Reshaping a nanobody against a PH domain

The target is the PH domain of rat Arf-GAP with dual PH domain-containing protein 2: PGDREGFLWKRGRDNSQFLRRRFVLLSREGLLKYYTKEEGKTPKAIINIKDLNATFQTEKIGHPHGLQITYRKEGQTRNLFVYHDSGKEIVDWFNALRAARL

The starting binder is a nanobody, numbered sequentially along its chain: QVKLEESGGGSVQTGGSLRLTCAASGRTSSIGSMGWFRQAPGKEREFVSGITWSDGLAGYADSVKGRFTISRDNAKNTVDLQMNSLKPEDTAIYYCAAFVALRYRDEEVEVTYWGQGTQVTVSS

Computed backbone of the complex, before any changes:
């Protein structure tokens, strides 16, 4: 329904290991950001929510109710695989992203 | 730091049922979720089912939906997998997994602890 901030487990680039990353949804600006450093000031990515699609994904992530966030960057399709230890948190993130996209 | 002991495997005929149990011991307070994976001969280990520890939200691979049910008991630190309507393609070694956050340097990293596995064999 609005802005959202929190930590999600995010799969790393070249391995299956998940790393905990801070995500920020700025609903009115239409942006989703995430940071790789715990206290980093510069986001690793800034994603326009109109260029992303989120779907629930379990099997590829290996966790209940994970999210696959697909977006385009520089003409290429990218995927973020995320999950949370709270299933409610993942559903809330999905709903927040969907609502912000509408 | 977390030890996992599986039980309940065995042989059954198609259509039969089995119940697997995984008991976690050690430093269990940092477990975020637990689940079951399986590996058939010649195939990669695949996700079967998982459950979040705090709120009990379950997830399943498409191939087992409606037939398998995962549950957890936070007081006993156990997770169970009830397997109904078993098929020959469910034959595999089933592994319990526990997912734990560990701080390494200046990051939080997911560490997975695995059980030794329990054989499930479903005959025609």
């Amino acid at each position: 329904p609005g802005d959202r901030e929190g930590f999600l487990w995010k799969r790393g680039r070249d391995n299956s290991q998940f790393l905990r990353r801070r995500f920020v949804l700025l609903s009115r600006e239409g942006l989703l950001k995430y940071y790789t450093k715990e206290e980093g000031k510069t986001p690793k990515a800034i994603i326009n929510i109109k260029d992303l699609n989120a779907t629930f994904q379990t099997e590829k992530i290996g966790h209940p109710h994970g999210l696959q966030i697909t977006y385009r960057k520089e003409g290429q399709t990218r995927n973020l695989f995320v999950y949370h230890d709270s299933g409610k948190e993942i559903v809330d993130w999905f709903n927040a992203l969907r609502a912000a996209r509408l | 730091q977390v030890k996992l002991e599986e039980s309940g495997g065995g042989s059954v005929q198609t259509g039969g049922s089995l119940r697997l149990t995984c008991a976690a011991s050690g430093r269990t307070s940092s477990i975020g979720s637990m689940g079951w994976f399986r590996q058939a001969p010649g195939k990669e280990r695949e996700f079967v089912s998982g459950i979040t520890w705090s709120d009990g939200l379950a997830g399943y691979a498409d191939s087992v939906k409606g037939r398998f049910t995962i549950s957890r008991d936070n007081a006993k630190n156990t997770v169970d997998l009830q397997m109904n309507s078993l098929k020959p393609e469910d034959t595999a070694i089933y592994y319990c997994a526990a997912f734990v956050a560990l701080r390494y340097r200046d990051e939080e990293v997911e560490v997975t602890y695995w059980g030794q596995g329990t054989q499930v064999t479903v005959s025609s």

Every structure and effect on binding here is a structure prediction model's presumably reasonable guess, not a measurement.

What does G50I do in the binder's CDR2?

Prediction: It ranks far lower, and the model cannot place the binder reliably. Gly50 only grazes the target's Pro64, and there may be too little room for a branched side chain. The starting design remains the incumbent, the best so far.

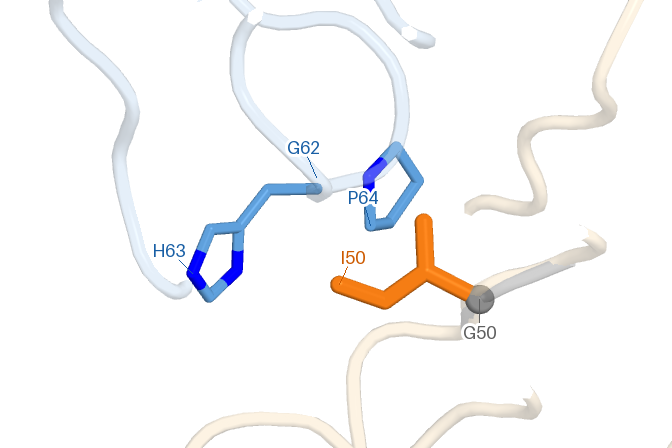
G50I overlaid on the incumbent's pose near target Gly62, His63 and Pro64, with the old residue gray, the new orange and the target blue. Each close-up shows one of several predicted models, with close polar atoms joined by dashes; the discussion ignores those that don't recur across predictions.

How does A101M fare in CDR3?

Prediction: It underperforms badly in silico and is dropped. Ala101 rests against Trp9 on a target strand. Methionine offers more hydrophobic surface, yet yields no dependable pose, so the cause is unclear.

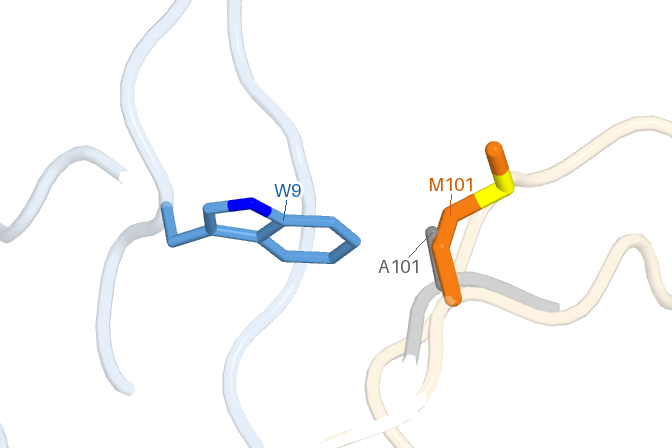
A101M beside target Trp9.

What about G32L+T52F+E110L, one edit in each CDR?

Prediction: The effect is strongly negative, leaving the pose uncertain. The binder's Gly32 and Thr52 lie by target Asp85, while its Glu110 hydrogen-bonds to target His63 and Tyr83. Leucine cannot make those side-chain bonds, but any of the three edits could be responsible.

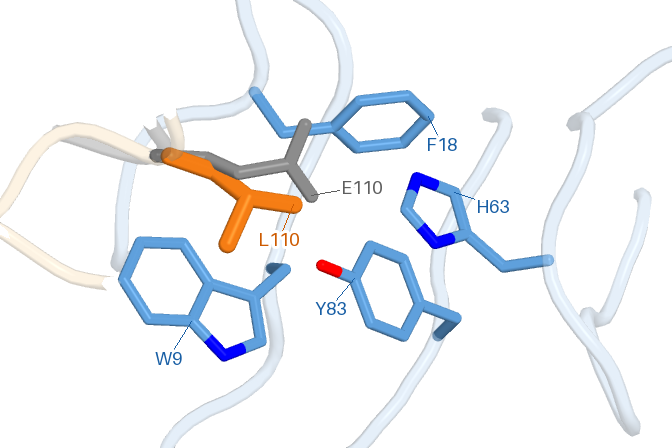
E110L among target Trp9, Phe18, His63 and Tyr83.

How does F99L in CDR3 compare?

Prediction: It ranks far lower, with no trustworthy placement. The binder's Phe99 leans on His63 in a target loop, and a flat aromatic ring may suit that histidine better than leucine does.

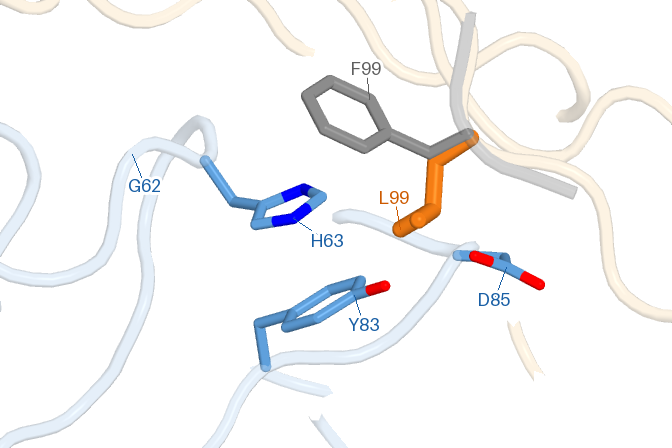
F99L overlaid on the incumbent's pose near target Gly62, His63, Tyr83 and Asp85.

What happens with L102R+D106E+E110S, all in CDR3?

Prediction: This variant outperforms the incumbent in silico and replaces it. Binder positions 102 and 106 make no lasting target contact before or after. Ser110 keeps glutamate's hydrogen bonds to target Tyr83 and the Phe18 backbone, but loses the His63 bond and some packing. The binder's Glu108 now touches target Trp9. No single edit can be credited.

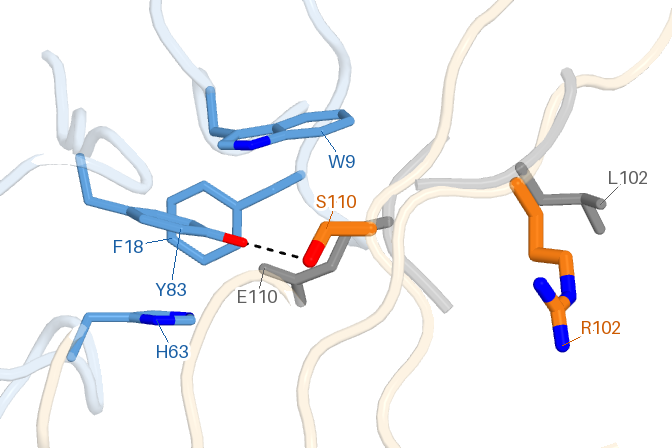
E110S and L102R, with target Trp9, Phe18, His63 and Tyr83.

What does S54T do in CDR2?

Prediction: It is harmless, ranking about level, and is not kept. Serine skims target Asp85 and Ser86, and threonine only Asp85, so this position seems peripheral.

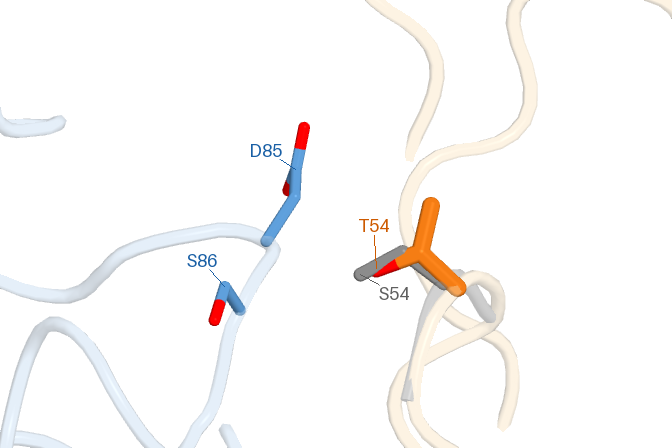
S54T near target Asp85 and Ser86.

How does S33N+F99I+S110Q fare across CDR1 and CDR3?

Prediction: The combination is very harmful. The binder's Asn33 gains a hydrogen bond to target His63 and contact with Pro64, Ile99 still meets His63, and Gln110 adds packing against target Phe18 and Tyr83. These richer contacts do not explain the fall.

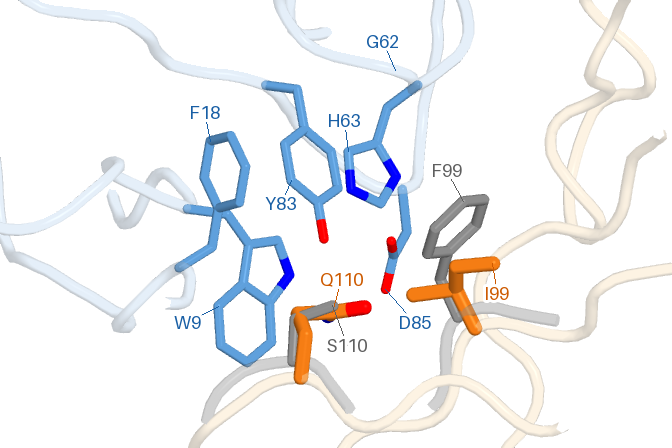
S110Q and F99I with target Trp9, Phe18, His63 and Tyr83.

What follows from T52K+D55Y+L57Q in CDR2?

Prediction: The variant ranks far lower and has no settled pose. In the incumbent, Thr52 touches target Asp85, Asp55 hydrogen-bonds to target Ser86 and the backbone of Gly87 and Lys88, and Leu57 covers target His65 and Gly87. Aspartate suits the exposed backbone amides where a helix begins, but its loss is only one possible cause.

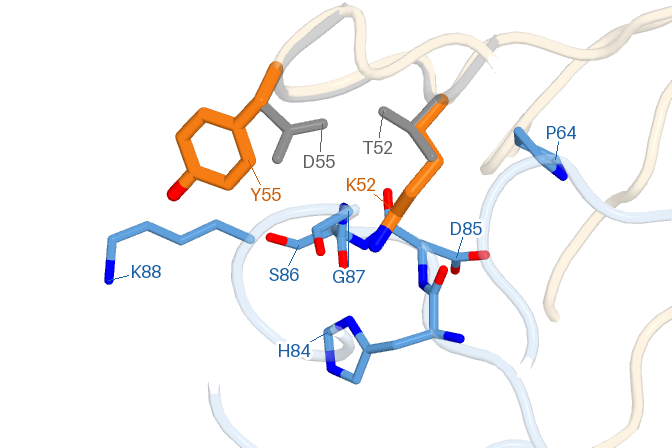
T52K and D55Y overlaid on the incumbent's pose near target Asp85, Ser86, Gly87 and Lys88.

And L57F, in the same loop?

Prediction: The effect is positive, and Phe57 is carried forward. It retains leucine's contacts with target His65 and Gly87 and reaches Lys88, probably because the broad ring covers more of this surface. The binder's Ser33 and Gly59 also engage target Pro64.

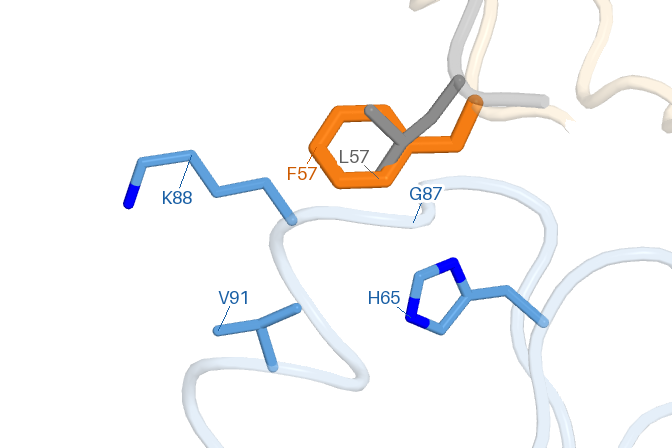
L57F with target His65, Gly87, Lys88 and Val91.

How does T52V compare in CDR2?

Prediction: It underperforms in silico. Valine resembles threonine in shape but lacks its hydroxyl. It keeps contact with target Asp85 and loses Pro64, while the binder's Asp55 lets go of target Ser86. A wholly nonpolar branch may sit poorly beside this polar loop.

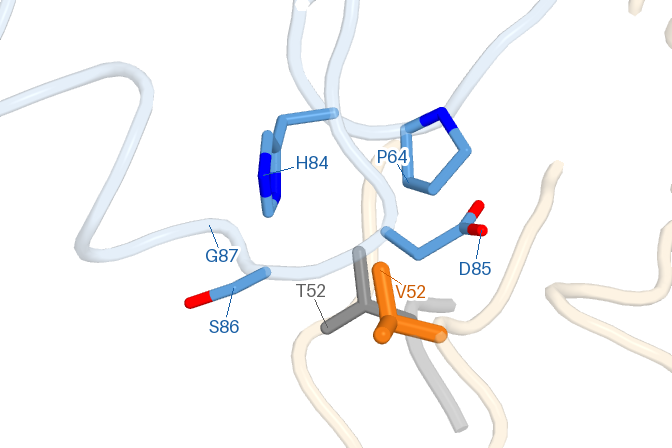
T52V near target Pro64, Asp85 and Ser86.

What does S33V+G50F+G59L do across CDR1 and CDR2?

Prediction: It ranks far lower. Val33 adds contact with target Asp85, Phe50 presses against His63 and Pro64, and Leu59 trades a backbone bond with Pro64 for contact with His65. The binder's framework Phe47 loses target Glu59, Gly62 and His63, suggesting that the added bulk displaces this loop.

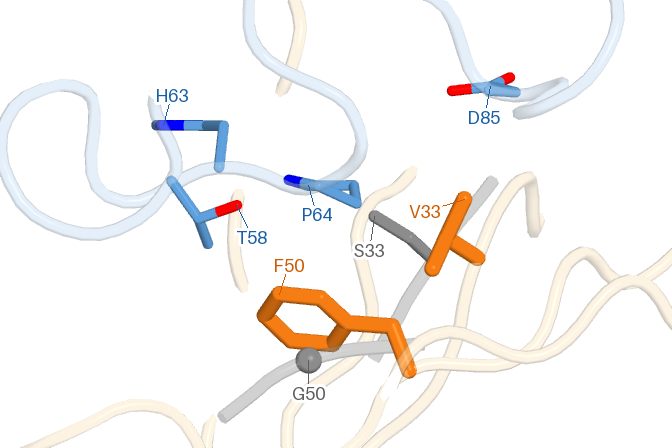
S33V and G50F near target Thr58, His63, Pro64 and Asp85.

What about G50V+F99T+E108R in CDR2 and CDR3?

Prediction: The effect is negative. Val50 meets target His63 and Pro64, and Thr99 still touches His63, but the binder's Phe37 and Phe47 each lose a contact with that loop. Arg108 swaps glutamate's salt bridge with target Arg20 for one with Glu38, placing its own positive charge near Arg20. The three effects cannot be separated.

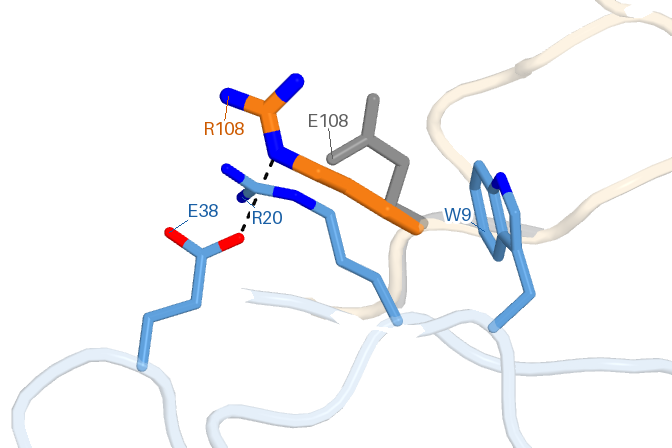
E108R with target Trp9, Arg20 and Glu38.

What happens with T52G in CDR2?

Prediction: It is helpful, and the variant becomes the incumbent. Glycine gives up threonine's packing against target Pro64 and Asp85. The binder's Ser33 now hydrogen-bonds to target His63 and Asp85, and Phe47 reaches Pro64, although Asp55 and Phe57 lose target Lys88. Removing the side chain plausibly lets its neighbors settle more favorably.

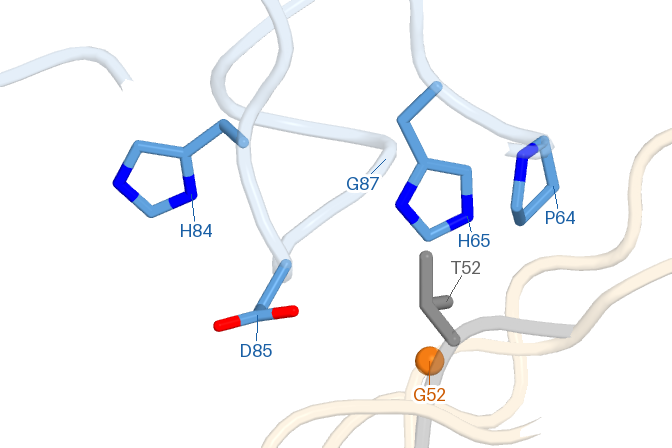
T52G near target Pro64, His65 and Asp85.

How does S33D+F57A+S110A fare, spanning the three CDRs?

Prediction: It ranks lower. Asp33 keeps the bond to target His63 but faces Asp85 with a like charge. Ala57 loses the ring's packing against target His65 and Gly87, and Ala110 cannot hydrogen-bond to target Tyr83. Each is a plausible cost.

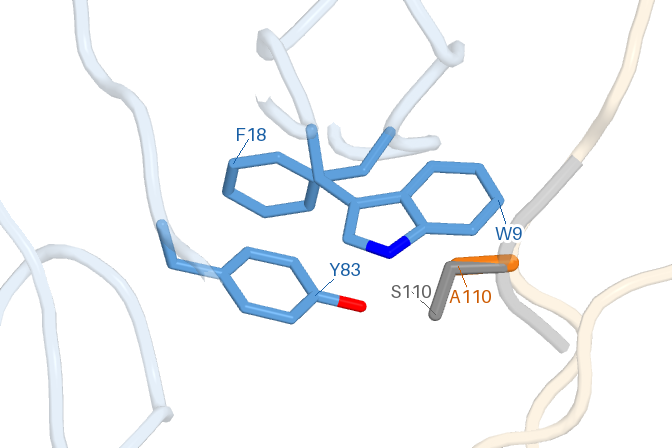
S110A with target Trp9, Phe18 and Tyr83.

What does G32S+I51T+S110K do across the same loops?

Prediction: It underperforms by a wide margin in silico. Ser32 gains a hydrogen bond to target Asp85, Thr51 remains marginal near Pro64, and Lys110 exchanges the Tyr83 hydrogen bond for a salt bridge with Asp85. The binder's Ser33 loses both its hydrogen bonds, so the newcomers may be competing with it.

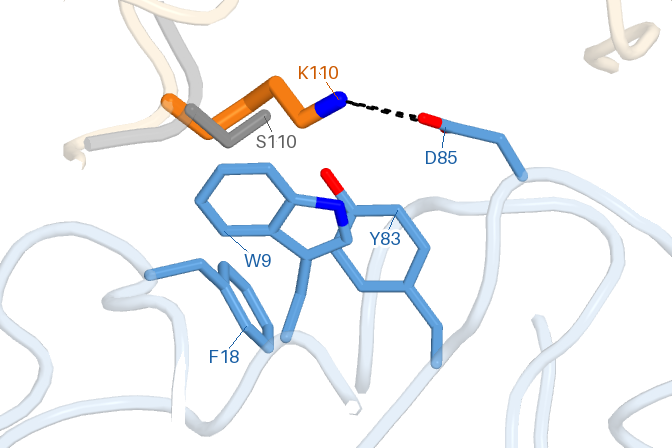
S110K with target Trp9, Phe18, Tyr83 and Asp85.

How does A101W compare in CDR3?

Prediction: It is harmful. Tryptophan keeps alanine's contact with target Trp9 and adds Arg20, but the binder's Glu108 loses Trp9. Alanine seems to fit best here, though size alone cannot explain why the smaller methionine fared worse than tryptophan.

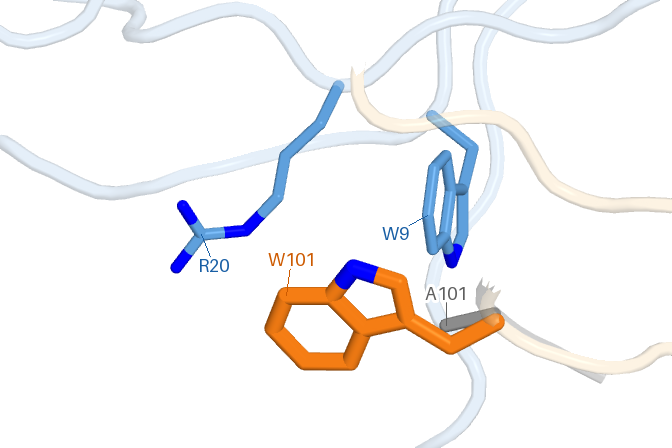
A101W beside target Trp9 and Arg20.

What follows from G59I in CDR2?

Prediction: The effect is strongly negative. Where glycine merely brushed target Pro64, isoleucine lodges against Pro64 and His65. The binder's Phe47 loses target Gly62 and His63, and Ala61 loses Glu59. As in the Leu59 variant, a side chain here appears to push the framework away from the target loop.

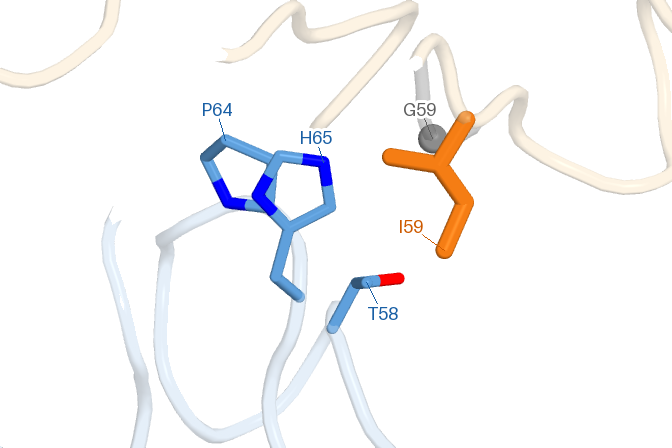
G59I near target Thr58, Pro64 and His65.

What about D55N+E108N+S110Q in CDR2 and CDR3?

Prediction: This variant ranks far lower. Asn55 bonds to the target's Asp85 backbone instead of Ser86 and Gly87. Asn108 hydrogen-bonds to target Glu38 but forfeits the Arg20 salt bridge and Trp9 contact, while Gln110 adds a bond to target His63. Losing two well-placed negative charges may matter, though neither loss is tested alone.

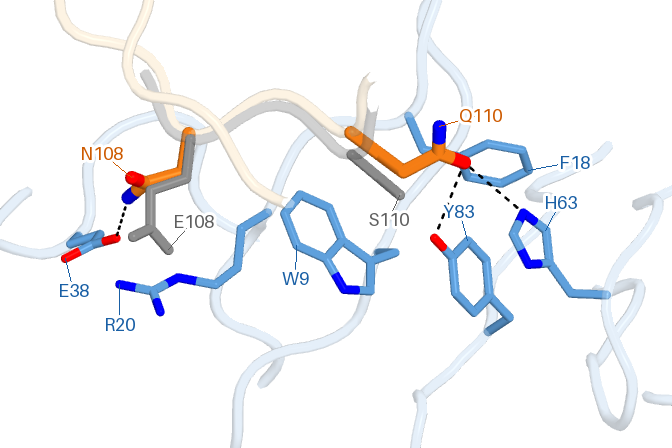
E108N and S110Q with target Trp9, Arg20, Glu38, His63 and Tyr83.

How does D55E+G59R+S110L fare in those two loops?

Prediction: It is very harmful, and no credible pose emerges. Glu55 lengthens the side chain that bonded to target Ser86 and Gly87, Arg59 adds bulk by target Pro64, and Leu110 removes the hydroxyl that met target Tyr83. Any of these could contribute.

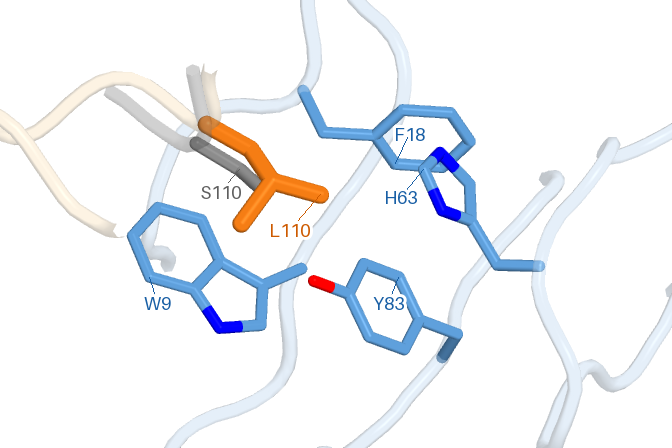
S110L with target Trp9, Phe18, His63 and Tyr83.

The best design carries T52G+L57F+L102R+D106E+E110S and ranks far above the start, with a confidently predicted interface: QVKLEESGGGSVQTGGSLRLTCAASGRTSSIGSMGWFRQAPGKEREFVSGIGWSDGFAGYADSVKGRFTISRDNAKNTVDLQMNSLKPEDTAIYYCAAFVARRYREEEVSVTYWGQGTQVTVSS

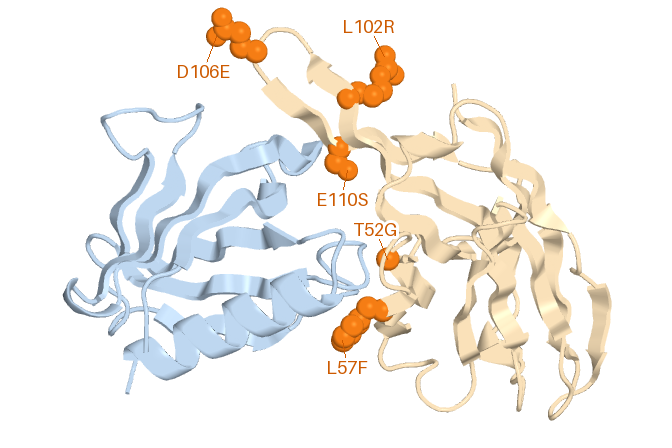
The final complex, with the target pale blue, the binder pale orange and side chains that differ from the start as orange spheres.

Along the target's strands, the predictions favor a CDR3 that pairs backbone to backbone, through Glu108 with target Arg20 and Ser110 with target Phe18. The binder's Glu107 and Glu108 supply negative partners for target Arg21 and Arg20, Val109 rests against target Gln17 and Leu19, and a small Ala101 meets target Trp9. Serine at 110 offers a hydroxyl to target Tyr83, although it was never tested alone.

Around the target loop from Thr58 to His65, the predictions favor aromatic side chains at binder positions 37, 47, 57 and 99, with glycines at 50, 52 and 59 apparently leaving room for a close approach. Small polar groups complete the interface: the binder's Ser33 links target His63 and Asp85, and its Asp55 meets target Ser86 and the start of the helix.

The predictions argue against filling those glycine positions, enlarging Ala101 or replacing Phe99 with leucine and, less firmly, against putting like charges beside target Arg20 or Asp85. Above all, they disfavor new contacts that come at the expense of those made by neighboring residues.